Antibody Fv substitutions at the interface with a DUF600 family protein

The target was a DUF600 family protein from Gammaproteobacteria. Its site combined an acidic strand and loop with a largely helical stretch rich in arginine.

Target sequence: MSFDEIYLSIAGNMLENIQSKDWITSHIDVEYYGEDALEMGGGFTTKDNLFTSFKFRKFDRRIINDFHRLHQMTIENNFSKWNRAKFTLEPTGKFNMEFEWDQALFDEVERLNNE

Starting Fv: VH: EVQLVQSGAEVKKPGASVKVSCKASGYIPRMAFIYWVRQAPGQGLEWIGEIVIKDGDTNFNEKFKSRATLTVDTSTSTAYLELSSLRSEDTAVYYCARQNRRTYWGQGTLVTVSS VL: DIQMTQSPSSLSASVGDRVTITCKASQNIGDDLAWFQQKPGKAPKGLIRSATTLDSGVPSRFSGSGSGTDFTLTISSLQPEDFATYYCQQEYSDPLTFGQGTKVEIK

Here is the predicted structure of the unmutated complex.
């Protein structure tokens, strides 16, 4: 599976879960805690600047595995390490994926795993 | 390390209800499925349903949909399965499981339905 | 519902043998397939996720392969502690379904 295939799978899942024709942007935020744990949040914003959170139960359950696979693929392709991602999608089909390393998140996860 | 500790064995009469608890310890992401599986004596595994911790939404195997209720108390990190209108064929070990990518299992709760 | 069919239902093998268990899905599930080990009187334990990825702490003699509809769990050199029943589970769509199980008996 390529990066493009993963991104298209994520975008398709998001599009199925936006019920407004007036939306202007959408995103999914991911916190990666390790090989068996990630957190997700996100939603979409409409032209009136109201934000609606996604109901992730309505997503195809592959959405969790899409981000786990993405994380593995970034390691395999020697990307800089990350534990936060933001996938942004616009109605035109334009999308962006941003990765970030949050040291405070890493330290907290390490603390929890060692206690 | 994730651990799931379930409530103790139950003996019920036909027509009663049972409520099984599943308390999680260790790190549990809110984007995890807590699902329930049962195993009748000498039989395989049968999926009952699931709840997403983040938003509390549920989905069920149609076989159980009219009799099963799933809830989560996030303040205590405890999930519950309630199964009503019990019959003798509901005699089984009931397991909870937590799935984000990797699946962790509780120790099981024997529910015996006999007159 | 997606039916998962395992083969064989049971097998006997000697320590050191290579053991192969197959799992067939009634429709394409991509790689959304997990393998579990269950010992008598115990809860299932995860072995493989996403068809091929070994869970942390699982011995390297376990491996998974396949995608789409046909999947295989392999134990390259059977050990006495591998006496158990093995289940596949599809994680593609609700309701999640399990194979009927494969009992591995060590002789």
């Amino acid at each position: 599976m390529s990066f493009d295939e993963i991104y298209l799978s994520i975008a398709g899942n998001m599009l199925e879960n936006i019920q407004s024709k007036d939306w202007i942007t959408s995103h999914i935020d991911v916190e990666y805690y390790g090989e068996d744990a990630l957190e997700m949040g996100g939603g979409f914003t409409t032209k009136d600047n109201l934000f609606t959170s996604f109901k992730f139960r309505k997503f195809d359950r592959r959405i969790i595995n899409d981000f786990h696979r993405l994380h593995q693929m970034t390691i395999e392709n020697n990307f800089s390490k990350w534990n936060r991602a933001k996938f942004t999608l616009e109605p035109t089909g334009k999308f962006n994926m941003e990765f970030e390393w949050d040291q405070a998140l890493f330290d907290e996860v390490e603390r929890l795993n060692n206690e | 390390e994730v651990q799931l500790v379930q409530s103790g064995a139950e003996v019920k009469k036909p027509g009663a209800s049972v409520k099984v608890s599943c308390k999680a310890s260790g790190y549990i992401p809110r984007m995890a499925f807590i699902y329930w599986v049962r195993q009748a004596p000498g039989q395989g595994l049968e999926w009952i349903g699931e709840i997403v911790i983040k938003d509390g939404d549920t989905n069920f195997n149609e076989k159980f949909k009219s009799r099963a209720t799933l809830t989560v108390d996030t303040s205590t990190s405890t999930a519950y399965l309630e199964l009503s209108s019990l019959r003798s064929e509901d005699t089984a070990v009931y397991y909870c499981a937590r799935q984000n990518r990797r699946t962790y299992w509780g120790q099981g709760t024997l529910v015996t339905v006999s007159s | 519902d997606i039916q998962m069919t395992q083969s064989p239902s049971s097998l006997s093998a000697s320590v050191g043998d290579r053991v192969t268990i197959t799992c067939k899905a009634s429709q394409n599930i991509g790689d959304d397939l997990a393998w579990f080990q269950q010992k008598p009187g115990k809860a299932p334990k995860g072995l493989i996720r996403s068809a091929t990825t070994l869970d942390s702490g699982v011995p390297s003699r376990f491996s998974g392969s396949g995608s789409g509809t046909d999947f295989t769990l392999t134990i390259s050199s059977l050990q006495p502690e591998d006496f158990a029943t093995y289940y596949c589970q599809q994680e593609y769509s609700d309701p999640l379904t399990f194979g009927q199980g494969t009992k591995v008996e060590i002789k």

All structures and binding effects described here were computed, and none was measured. Antibody residues are marked HC (heavy chain) or LC (light chain) and numbered sequentially along each chain, while unmarked residues belong to the target. Each round was built on and compared with the template, the best design so far, which changed only where stated.

1. HC E50N/D57E replaced a glutamate that formed a salt bridge with Arg61 and an aspartate that lay against Arg57. Predicted binding was weaker. The variant could not be placed reliably on the target, so loss of the charge pair with Arg61 was only a possible cause.

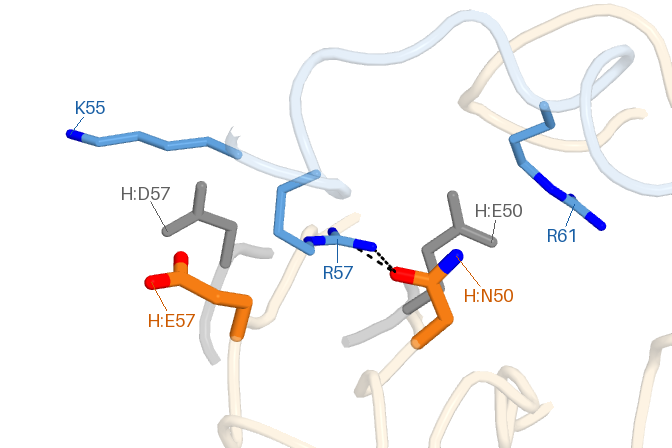
HC E50N/D57E near Lys55, Arg57 and Arg61, with old side chains in gray, new ones in orange and target residues in blue. The close-ups each come from a single predicted structure, whose polar contacts are dashed; a bond that most other predictions lack is treated as absent in the text.

2. HC K54Y/D55T changed a lysine resting on Phe56 and an aspartate hydrogen-bonded to the backbone of Phe56 and Arg57. The variant was predicted to bind more weakly. Its position was uncertain, and the effects of the two substitutions could not be separated.

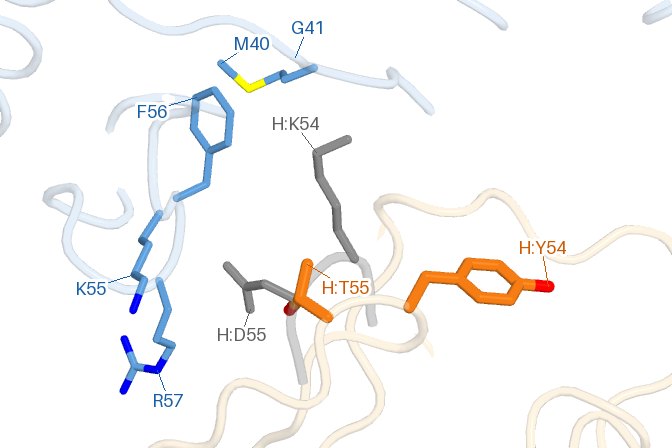
HC K54Y/D55T, overlaid on the template's pose, with Met40, Gly41, Lys55, Phe56 and Arg57.

3. HC Y104N/LC D94T altered a tyrosine that leaned on and hydrogen-bonded to Asp36, and an aspartate paired with Arg61. Together they weakened predicted binding. No dependable complex emerged, but the shorter asparagine may have fallen short of Asp36, and threonine could not supply a salt bridge.

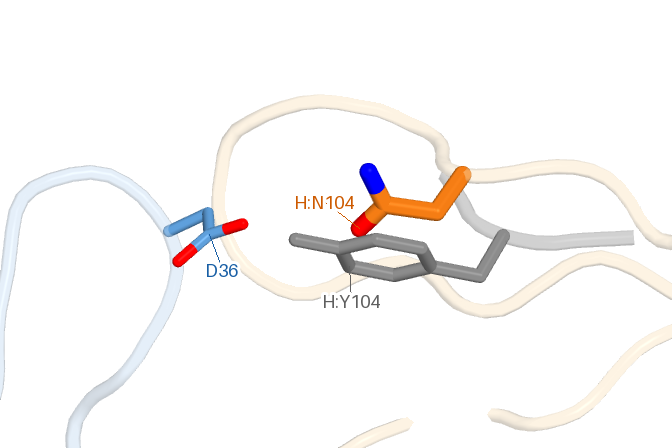
HC Y104N beside Asp36.

4. HC P29I/R102S exchanged a proline touching Ala37 and an arginine touching Asp36. Weaker binding was predicted. The new contacts were unresolved, leaving lost loop rigidity and lost positive charge as candidate explanations.

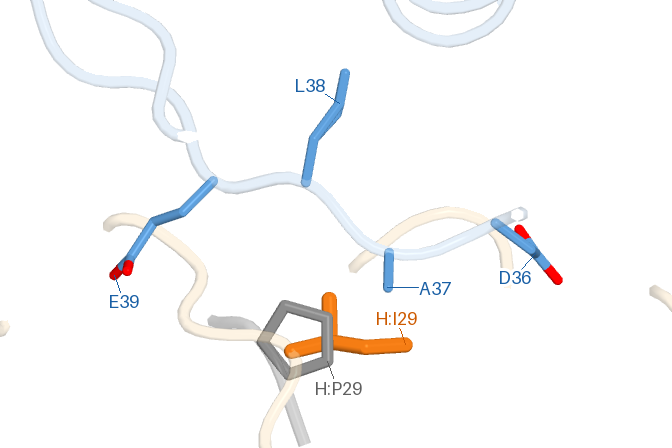
HC P29I with Asp36, Ala37, Leu38 and Glu39.

5. HC Y104R acted alone on the tyrosine that bonded to and covered Asp36. This Fv was predicted to bind more weakly. Its placement was unclear, but the result suggested that an opposite charge was no replacement for the ring and hydroxyl.

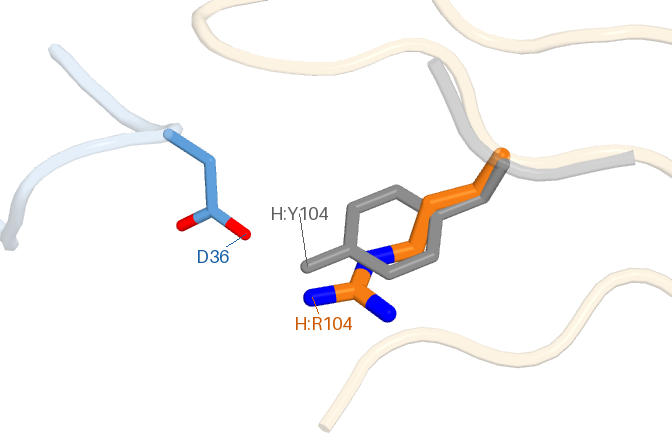
HC Y104R, overlaid on the template's pose, beside Asp36.

6. HC D57N converted the aspartate lying against Arg57 to its amide. Predicted binding weakened, and no trustworthy arrangement was found. Since the size hardly changed, negative charge probably mattered beside this basic patch.

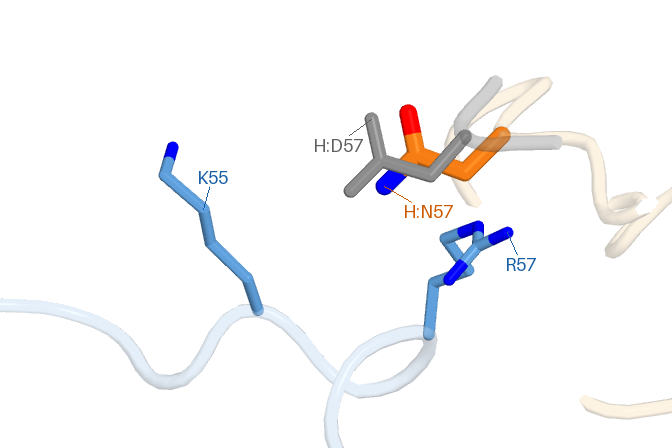
HC D57N near Lys55 and Arg57.

7. HC P29R/LC L96I replaced the proline on Ala37 and a leucine against Arg61. The pair gave weaker predicted binding. With the binding geometry unsettled, neither the long, charged arginine nor the altered branching of isoleucine could be singled out.

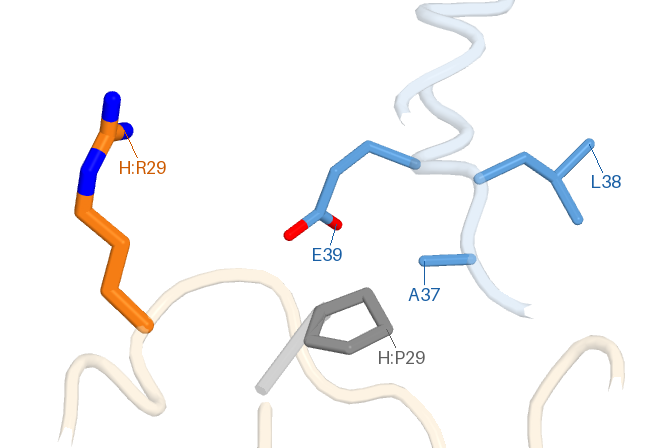
HC P29R, overlaid on the template's pose, with Ala37, Leu38 and Glu39.

8. HC D55G/LC R49S removed the aspartate bonded to the backbone of Phe56 and Arg57, and a framework arginine paired with Glu35. Predicted binding was about the same. Neither new residue touched the target consistently, suggesting that the old interactions were dispensable or that opposing effects cancelled.

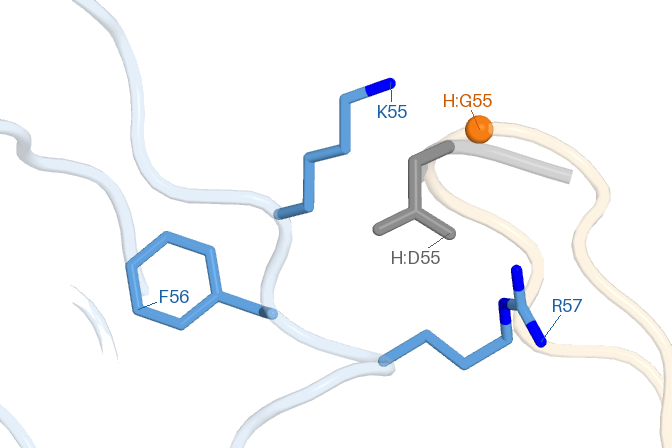
HC D55G with Lys55, Phe56 and Arg57.

9. LC D32S replaced an aspartate that formed a salt bridge with Arg62. Little changed in predicted binding. Serine only grazed Arg62, LC Tyr92 gained contact with Asp60, and HC Arg98 and HC Asn100 lost contacts with Asp36. The salt bridge appeared to offer little net benefit.

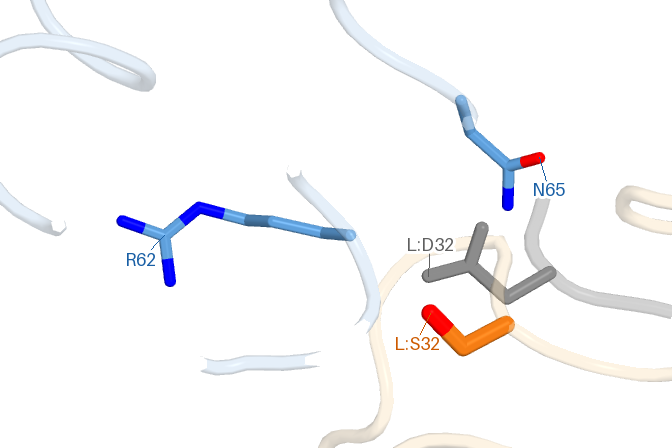
LC D32S near Arg62 and Asn65.

10. HC R30K/LC D32Y changed an arginine that touched Glu39 and bonded to it through the backbone, along with the aspartate paired with Arg62. The variant was predicted to bind more tightly and became the template. HC Lys30 kept the backbone bond, LC Tyr32 lay across Arg62 and Asn65 and hydrogen-bonded to Asp66, and HC Asn100 settled against Leu38. The tyrosine's broad coverage of the helix was a plausible cause, though it was not tested alone.

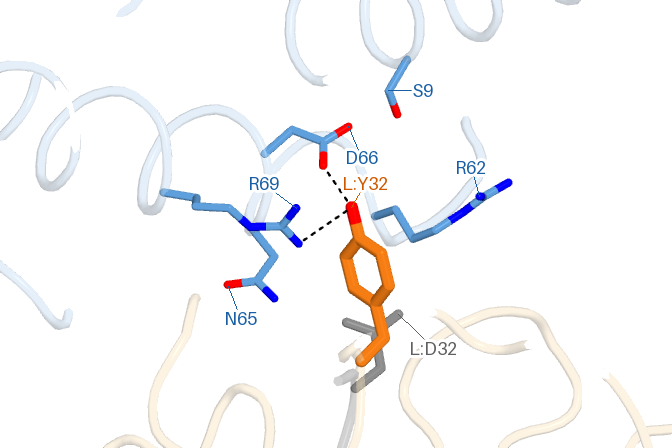
LC D32Y with Ser9, Arg62, Asn65, Asp66 and Arg69.

11. HC D57E/R101N replaced an aspartate that by then formed salt bridges with Lys55 and Arg57, and an arginine resting on His68. Predicted binding was stronger, and both substitutions entered the template. HC Glu57 touched Arg57 without those bridges, while HC Asn101 stayed on His68 and hydrogen-bonded to the Glu35 backbone. That bond may have helped. Because HC D57E was tolerated here, HC E50N became the likelier liability in round 1.

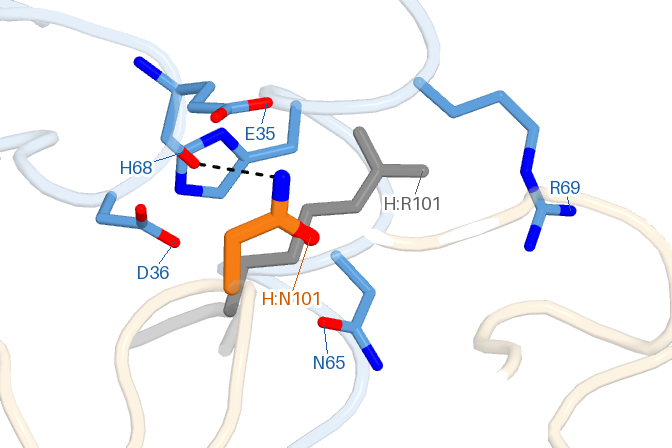
HC R101N with Glu35, Asp36, Asn65, His68 and Arg69.

12. HC V52F enlarged a valine that had no persistent contact with the target. Tighter binding was predicted, and the substitution was kept. The ring lay against Phe56 and Arg57, probably filling space beyond valine's reach. Elsewhere, HC Phe33 met Arg57 and LC Tyr32 met Arg69, while HC Asn100 lost its packing against Leu38 and LC Tyr92 its backbone bond to Arg62.

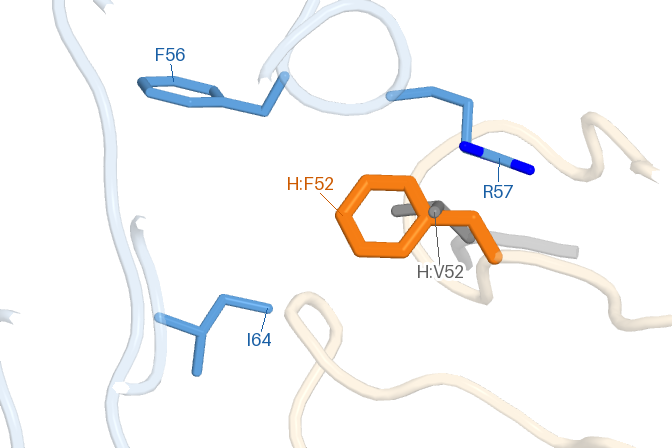
HC V52F with Phe56, Arg57 and Ile64.

13. HC I28V/M31Q changed an isoleucine with no lasting target contact and a methionine nestled among Glu39, Met40, Phe56 and Ile64. The design was predicted to bind more weakly. HC Val28 remained unengaged, and HC Gln31 bonded to the Met40 backbone but no longer reached Ile64. HC Phe33 also lost Ile64, HC Phe52 lost Phe56, and HC Lys54 lost its bond to Met40. A polar amide likely suited this hydrophobic cluster poorly.

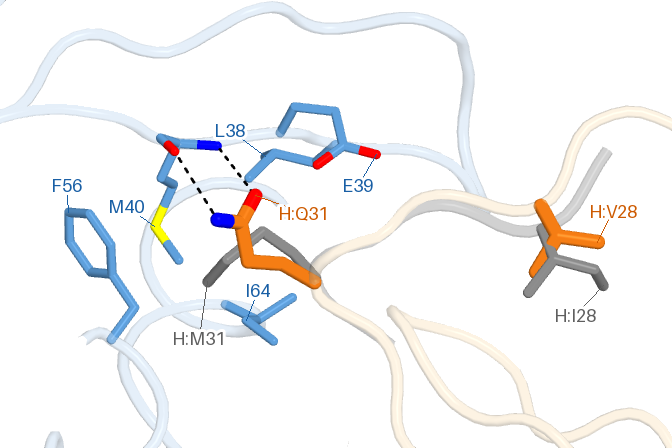
HC I28V/M31Q with Leu38, Glu39, Met40, Phe56 and Ile64.

14. HC F33Y/D55S altered a phenylalanine against Arg57, Arg61 and Ile64, and an aspartate that only brushed Lys55 and Arg57. Predicted binding came out weaker. Tyrosine kept the same partners, serine skimmed Arg57, and LC Tyr32 lost Arg69. These small differences did not clearly explain the result.

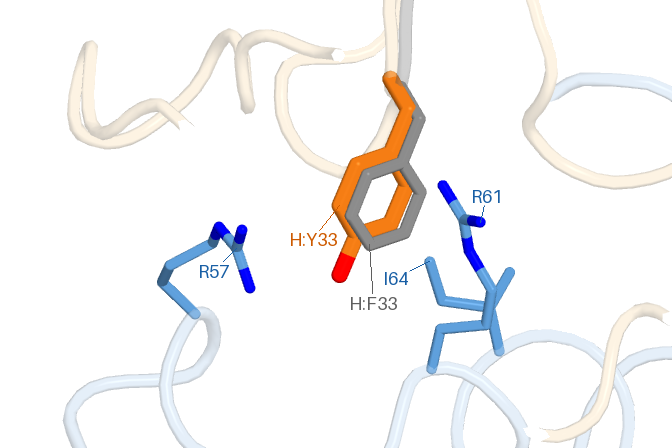
HC F33Y with Arg57, Arg61 and Ile64.

15. HC P29A replaced the proline on Ala37. The substitution weakened predicted binding. Alanine still touched Ala37, although LC Tyr32 lost Arg69. Proline may have held the first HC binding loop in shape, an inference also consistent with rounds 4 and 7.

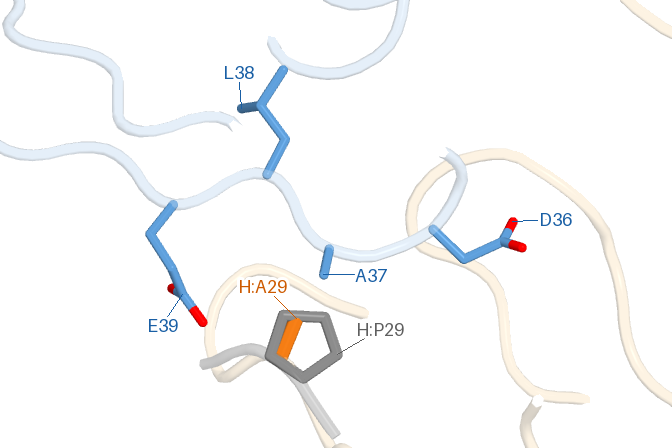
HC P29A with Asp36, Ala37, Leu38 and Glu39.

16. LC Y92G removed a tyrosine side chain that lay against Arg62 and hydrogen-bonded to it. The Fv was predicted to bind more tightly and became the template. Glycine made only glancing contact with Asp60, Arg61 and Arg62, so the contacts did not account for the gain. Reduced crowding or a freer backbone may have contributed.

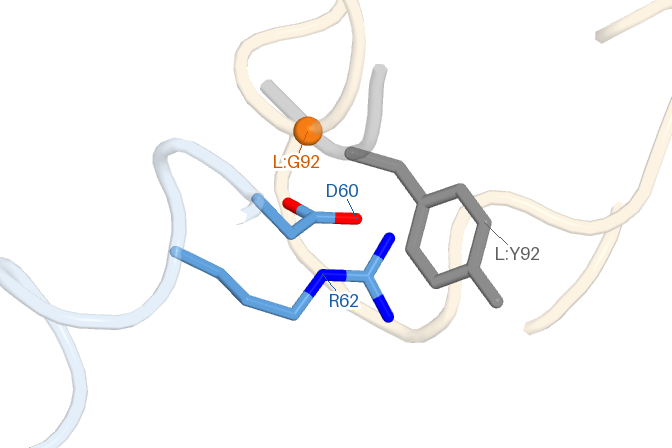
LC Y92G near Asp60 and Arg62.

17. HC K54V shortened a lysine that rested on Phe56 and hydrogen-bonded to the Met40 backbone. Predicted binding was far weaker. Valine made no sustained contact, HC Phe33 lost Ile64, and HC Asn100 lost its contact with Asp36 and its bond to the Ala37 backbone. Lysine's long, flexible chain and terminal amine seemed to steady the wider interface, in keeping with round 2.

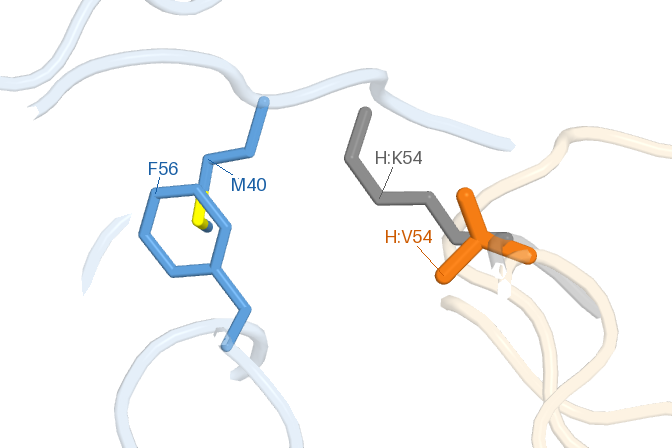
HC K54V near Met40 and Phe56.

The best design came from round 16 and carried HC R30K/V52F/D57E/R101N and LC D32Y/Y92G. Its predicted binding was far stronger than that of the starting Fv, and its interface was modelled with confidence.

Final Fv: VH: EVQLVQSGAEVKKPGASVKVSCKASGYIPKMAFIYWVRQAPGQGLEWIGEIFIKDGETNFNEKFKSRATLTVDTSTSTAYLELSSLRSEDTAVYYCARQNNRTYWGQGTLVTVSS VL: DIQMTQSPSSLSASVGDRVTITCKASQNIGDYLAWFQQKPGKAPKGLIRSATTLDSGVPSRFSGSGSGTDFTLTISSLQPEDFATYYCQQEGSDPLTFGQGTKVEIK

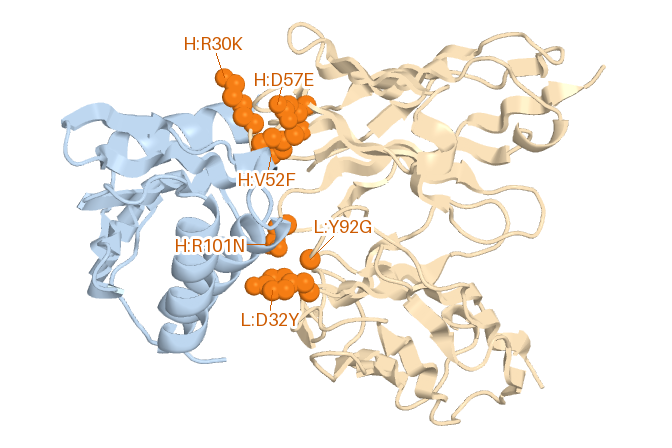
The final complex, with the target in pale blue, the binder in pale orange and side chains that differ from the start as orange spheres.

Overall, the predictions favored a hydrophobic center of HC Met31, HC Phe33 and HC Phe52 over Phe56, Arg57 and Ile64, with HC Lys54 reaching the Met40 backbone. Along the acidic strand and loop, they favored a rigid HC Pro29 and the ring and hydroxyl of HC Tyr104, accompanied by backbone-binding amides at HC Asn100 and HC Asn101. Toward the basic stretch, the preferred design presented acids at HC Glu50, HC Glu57 and LC Asp94, an aromatic LC Tyr32 and a minimal LC Gly92, though not all of these were tested individually.

Single substitutions argued against valine in place of HC Lys54 above all, and also against alanine for HC Pro29, arginine for HC Tyr104 and a neutral amide at HC position 57. Paired substitutions more tentatively disfavored added polarity in the hydrophobic center and removal of the acids facing Arg61.